# Mutating a helical minibinder against a thioesterase domain

Target sequence: MTVSDQENARQALQSDLHTLIPLSGYMEIRISALGPAHIELEAPLGPNHNHAGTGFAGAIYSVAVLAGWALLRHATRQAGVDAELVIADAQMHYQRPVTGDIVAHTAITPEQLAELTHRLGSGRRVRLPLVIQVGDPEDPDATLQGRYFARP

Starting binder: MSDRERRVRGILRRYLRDMRDLVARLKYDLREAGSDEERAEVIAEFRRRAGRYLERFVNQLLEA

Computed backbone of the complex, before any changes:
Amino acid sequence: MTVSDQENARQALQSDLHTLIPLSGYMEIRISALGPAHIELEAPLGPNHNHAGTGFAGAIYSVAVLAGWALLRHATRQAGVDAELVIADAQMHYQRPVTGDIVAHTAITPEQLAELTHRLGSGRRVRLPLVIQVGDPEDPDATLQGRYFARP
Amino acid sequence: MSDRERRVRGILRRYLRDMRDLVARLKYDLREAGSDEERAEVIAEFRRRAGRYLERFVNQLLEA
């Protein structure tokens, strides 16, 4: 896959996100990086701040959840499988205020990607635990532990 | 624009965003600091993170 193809995929996924989840457009969420097994989403603080001027907890959660959802949507489409994606549960930890852009990072391992492709290709459900880091991935401002399900 | 130029632009954009956000955190933390010791800790953390962000940026450019 060329860099131009990767950029086209990023833009298409972002347009798809805004179409399917209109709130993501109002939050000004952007896909700022996209690879076969990793994604970064960002949203500006402006429309997403709380009364104190830092990131609103619900907005931080939403950007994090959508990072996981968008990565899995990208991975399933790259595998040629249409799948229904849901999050079954999530645990969010807020370590400190978000004082700039809300930036969420997540990735799946090669083993998880292979399992996703194999199980969906054979018509089976896949359960995928993901960890999403908000802010600096080495020292996050917040962390989401999410259990996602993909079904054909 | 070439594929390399597009990659470099992306790397630069994210670095500039990260540095802008780090400055915003510095301003917030300095405003909330209640002592000289707390201010020194805020500045030390800023220096540590800024160095790490620059190193990551340089490494990403070398791989572009």

The target was a thioesterase domain-containing protein from Ectothiorhodospiraceae, and the binder had 64 residues. Helix 1 of the binder ran from the target's V3, across strands carrying E40 and E42, to the loop spanning R96 to D101. Helix 2 faced the target's acidic loop at D136, E138 and D139.

All structures and outcomes here were predicted, and no affinity was measured. Each step mutated the best design so far, called the parent.

## R6T+Y53H+R56M

Binder R6 rested on target E7, Y53 hydrogen-bonded to target D136, and R56 grazed that same aspartate. Predicted affinity fell. T6 lay against target V3, H53 only brushed D136, and M56 made no lasting contact. Losing the tyrosine's bond may have contributed.

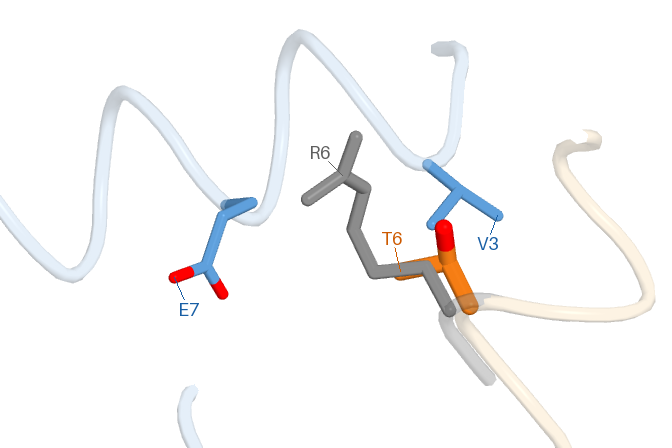
R6T near target V3 and E7, with the old side chain gray, the new one orange and target residues blue. Each close-up shows one of several predicted models, with close polar atoms joined by dashes; a bond that most other predictions lack is treated as absent in the text.

## R13Y+E45D

Binder R13 paired with target E42 but sat near the positive target R30, while E45 faced the like charge of target D139. The variant came out ahead in the prediction and became the parent. Y13 hydrogen-bonded to R30 and E42, plausibly relieving repulsion. D45 still faced D139, and binder R49 gained a salt bridge to target D136. Neither mutation was tested alone.

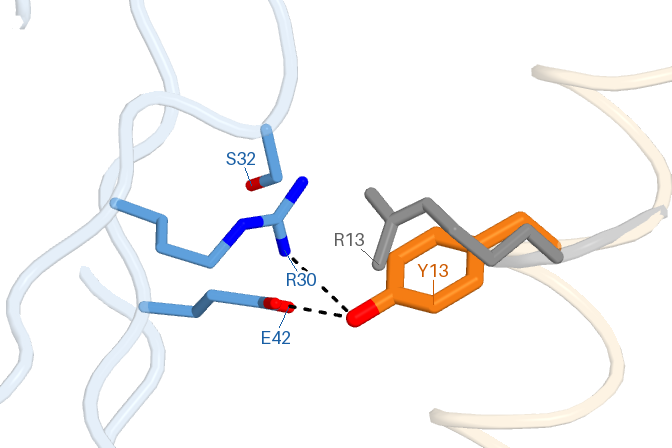
R13Y with target R30, S32 and E42.

## Y13N+R25L+Y28L

Binder Y13 linked target R30 and E42. R25 bonded to the backbone of target P97 and paired with D141, and Y28 lay on target T54, P97 and T99. Predicted affinity fell sharply, and no reliable pose emerged. Shortening all three side chains probably removed too much support.

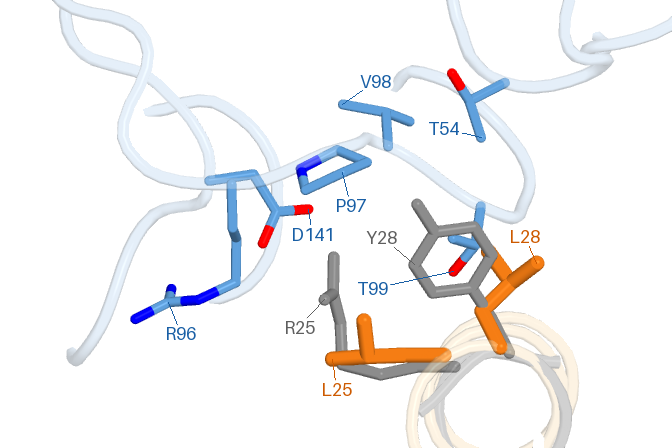
R25L+Y28L overlaid on the parent's pose, with target T54, R96 to T99 and D141.

## Y13D+R52K

Binder Y13 bonded to target R30 and E42, while R52 formed salt bridges with target D136 and E138. The variant scored far below the parent and could not be placed confidently. Aspartate might repel E42, and lysine might span two carboxylates less well than arginine.

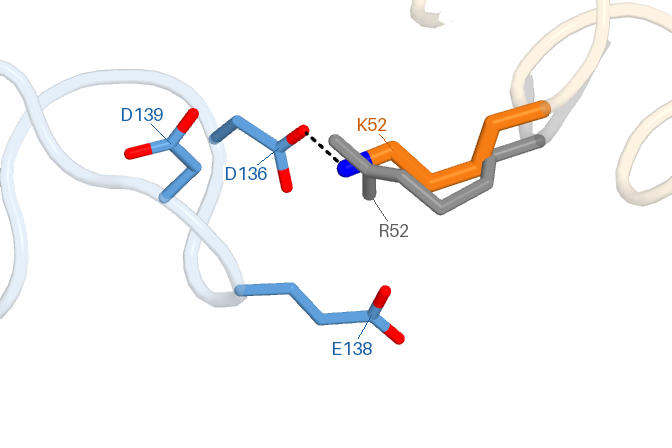
R52K with target D136, E138 and D139.

## A24L+Y53E

Binder A24 skimmed target T99, and Y53 bonded to target D136. The pair was predicted to be strongly deleterious, leaving the pose uncertain. Glutamate beside an acidic loop was a plausible cause, though the leucine could also have mattered.

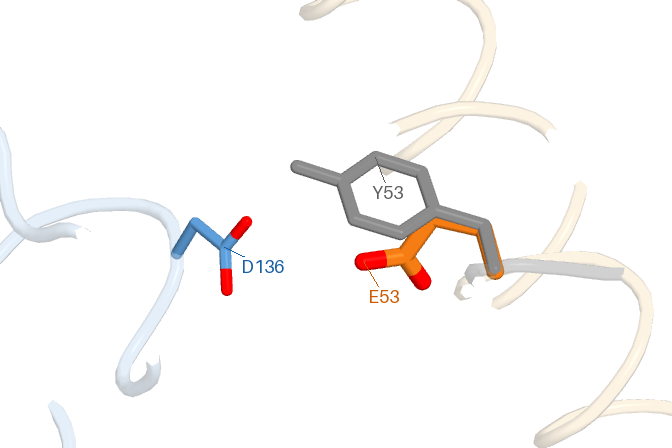
Y53E overlaid on the parent's pose, with target D136.

## R14Y+A24Q

On helix 1, R14 leaned on target A33, and A24 lightly touched target T99. The variant came out far behind in the prediction. Y14 lay against S32 and A33 and bonded to the S32 backbone, while Q24 still only grazed T99. However, binder R7, Y13 and D21 lost packing, suggesting that the local gain disturbed the helix's fit.

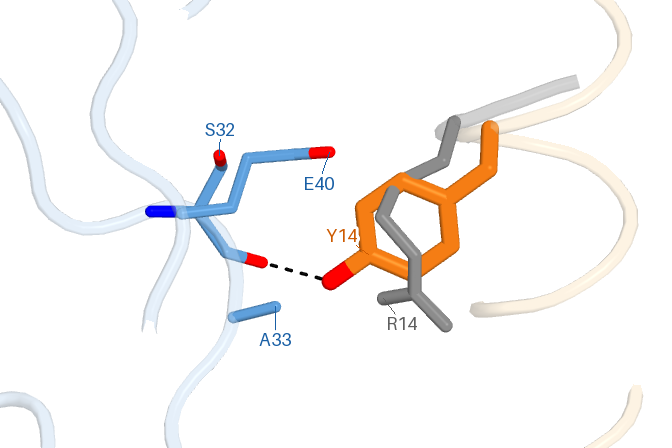
R14Y with target S32, A33 and E40.

## R6L+R25S

In this parent, R6 rested on target V3, while R25 engaged target R96, P97, T99 and D141. Predicted affinity dropped. L6 stayed on V3, but S25 kept only its backbone bond to T99, and binder R49 lost its bridge to D136. Serine was probably too short to replace arginine.

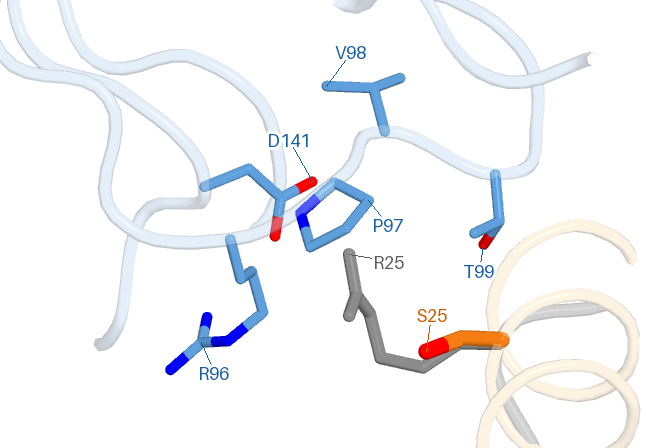
R25S with target R96 to T99 and D141.

## R6Q+R52D

Binder R6 touched target V3, and R52 paired with target D136 and E138. The prediction put this variant far behind, with no dependable pose. Reversing a charge beside two acids likely turned attraction into repulsion, although R6Q was not tested separately.

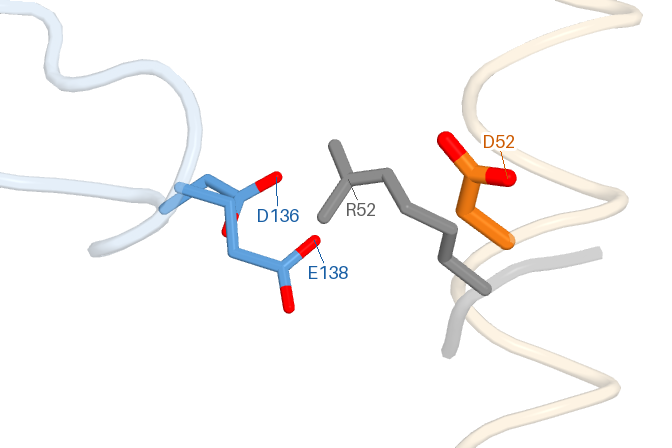
R52D with target D136 and E138.

## R6I

This step changed only binder R6, which lay against target V3. Predicted affinity rose, and the mutation was carried forward. I6 touched the same valine, so no new partner explained the gain. A branched hydrocarbon presumably suited that nonpolar neighbor better than a long, charged side chain.

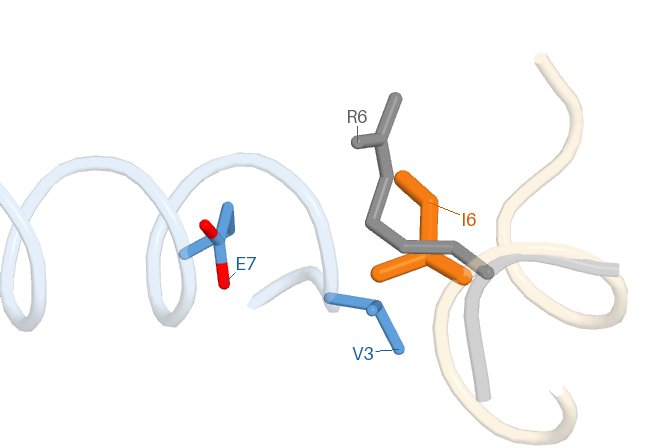
R6I with target V3 and E7.

## I6E+R14N+R52F

Binder I6 sat on target V3, R14 now bonded to the target S32 backbone as well as touching A33, and R52 bridged target D136 and E138. The variant scored far below the parent, and its placement was unreliable. Phenylalanine could not form salt bridges, and glutamate likely suited the valine poorly.

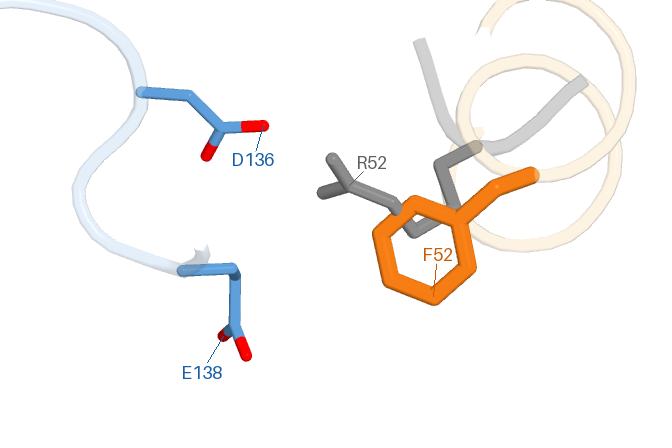
R52F with target D136 and E138.

## D3Y+I6G+R17L

Binder D3 and I6 both met target V3. R17 paired with target E40 and E42, bonded to S32 and lay on V103. Predicted affinity plunged, and no convincing pose remained. Leucine could not supply the arginine's polar contacts, while glycine may have cost both packing and helix stability.

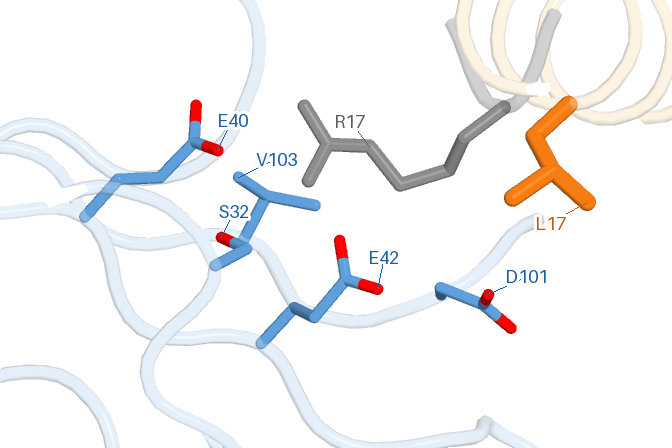
R17L with target S32, E40, E42, D101 and V103.

## D21N+D29S+Q60M

Binder D21 rested on target G100 and D101 and bonded to the D101 backbone, despite their shared negative charge. D29 and Q60 had no stable target partners. The combination was predicted to be neutral, and the parent stayed. N21 kept the contacts without the like charge, while binder R14 traded its S32 bond for a bridge to target E40. Any benefit may have been small or offset.

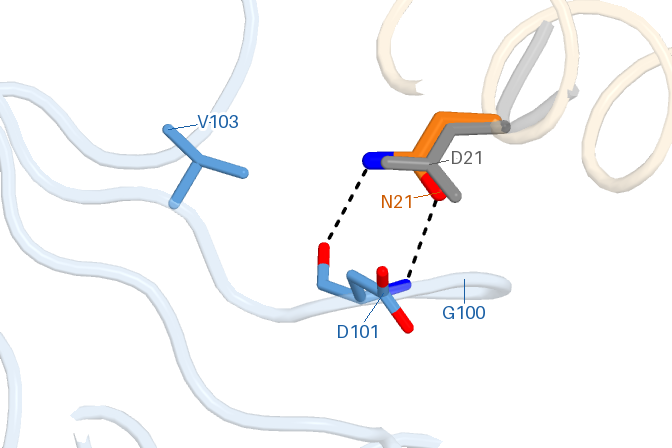
D21N with target G100, D101 and V103.

## G51A

G51, on binder helix 2, had no regular contact with the target. Predicted affinity was essentially unchanged, and the mutation was not kept. A51 also stayed clear of the target, which probably explained the indifference.

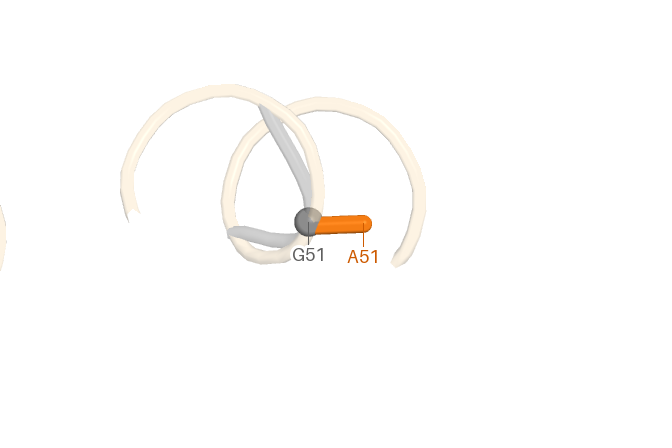
G51A, with no target residue near enough to draw.

## I6F+Y53K

Binder I6 lay on target V3, and Y53 bonded to and rested on target D136. This pair came out far behind in the prediction. F6 still met V3, but K53 hardly reached D136. Binder R49 gained a bond to the D139 backbone, while R7 and R52 lost packing. A complementary charge apparently could not replace tyrosine's fit, though phenylalanine may have shared the blame.

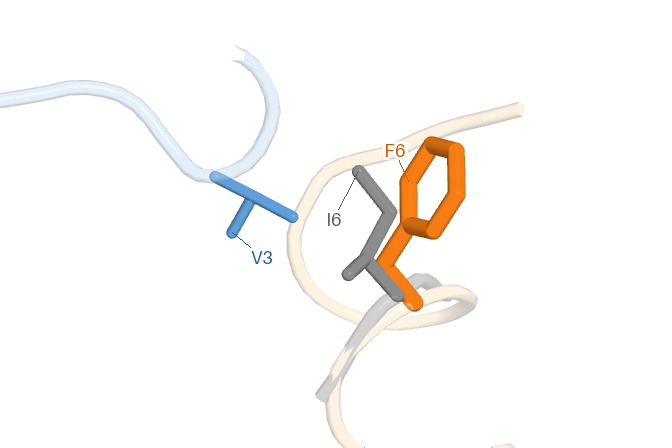
I6F with target V3.

## R17Y

Binder R17 lay among target S32, E40, E42 and V103, pairing with both glutamates. The mutation was predicted to be severely deleterious and gave no trustworthy pose. Tyrosine could donate a hydrogen bond, but the missing positive charge probably mattered more.

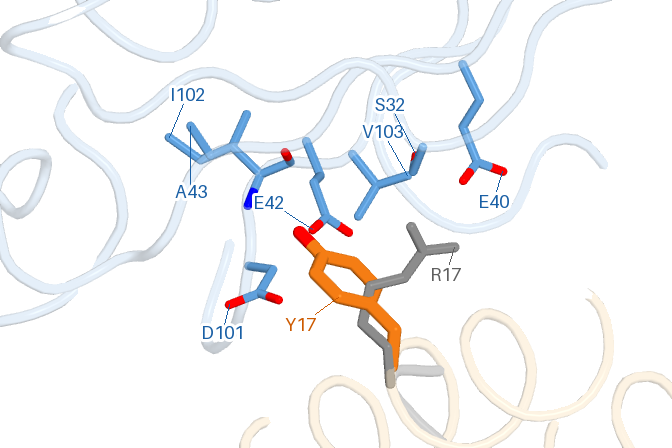
R17Y overlaid on the parent's pose, with target S32, E40, E42, A43 and D101 to V103.

## R17H

The same arginine, with its bridges to target E40 and E42, became histidine. Predicted affinity fell steeply, and the pose was again uncertain. Histidine is shorter and mostly uncharged, so this result, like those with leucine and tyrosine, suggested a need for a long, positive side chain.

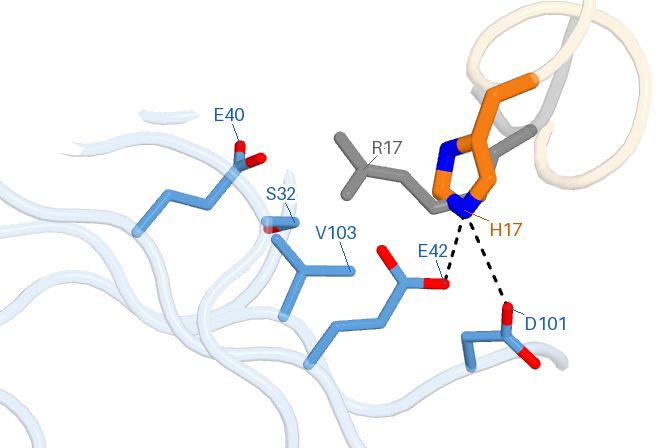
R17H with target S32, E40, E42, D101 and V103.

## D21N+A24K+R39K

Binder D21 sat against target G100 and D101, A24 grazed target T99, and R39 on helix 2 had no steady partner. The variant scored above the parent and replaced it. N21 kept the backbone bond without the like charge, K24 brushed T99 and G100, and K39 remained unengaged. A less negative surface near D101 may have helped, but D21N had appeared in a neutral combination earlier, so no single mutation could be credited.

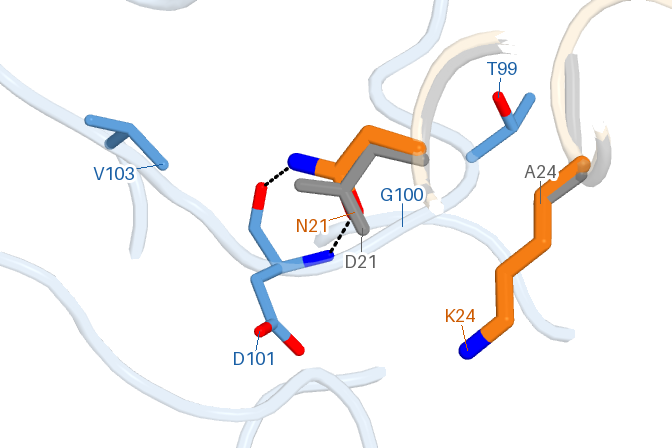
D21N+A24K with target T99, G100, D101 and V103.

## D3A+Y13R+R14H

Binder D3 touched target V3, Y13 bonded to target R30 and E42, and R14 contacted target S32 and A33. Predicted affinity declined. A3 stayed on V3, and H14 bonded to E40 and the S32 backbone, but R13 merely grazed S32. Losing the tyrosine's bonds was the likeliest cause.

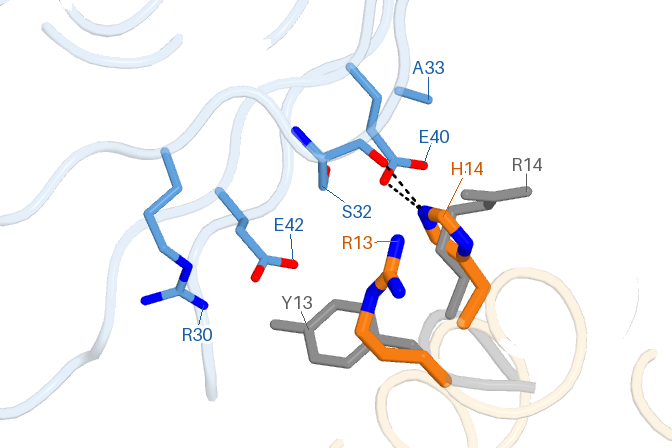
R14H+Y13R with target R30, S32, A33, E40 and E42.

## What this target wants from a binder

The best design carried R6I+R13Y+D21N+A24K+R39K+E45D. It scored far above the start, with a confidently predicted interface.

Final binder: MSDREIRVRGILYRYLRDMRNLVKRLKYDLREAGSDEEKAEVIADFRRRAGRYLERFVNQLLEA

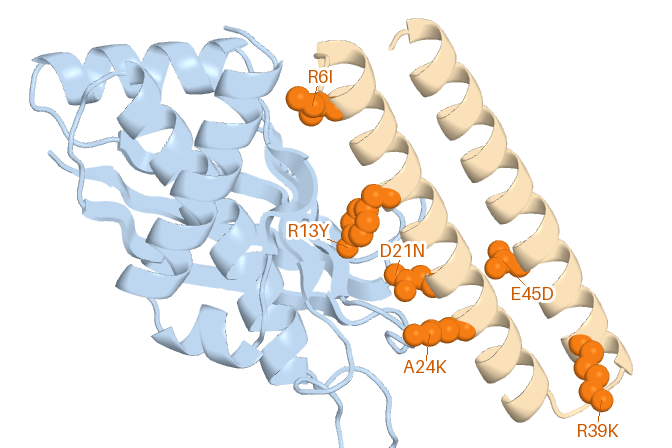
The final complex, with the target pale blue, the binder pale orange and side chains changed from the start as orange spheres.

On helix 1, the predictions most clearly favored arginine at 17, facing target E40 and E42, and isoleucine over arginine at 6, against target V3. Evidence from combined mutations also favored tyrosine at 13 between target R30 and E42, and arginine at 14 beside target S32 and A33. Along the target's R96 to D101 loop, the best design used neutral N21, long R25 and aromatic Y28.

On helix 2, the modelled interface relied on R49 and R52 to pair with the acidic loop, and on Y53 to bond to target D136. Every variant that changed 52 or 53 scored below its parent, though each carried other mutations.

The predictions argued against removing the charge at 17, shortening 13 or 25, and placing acids at 13, 52 or 53. Overall, they favored arginines at clustered acids, tyrosine where opposite charges met, and a compact hydrophobic side chain against the valine.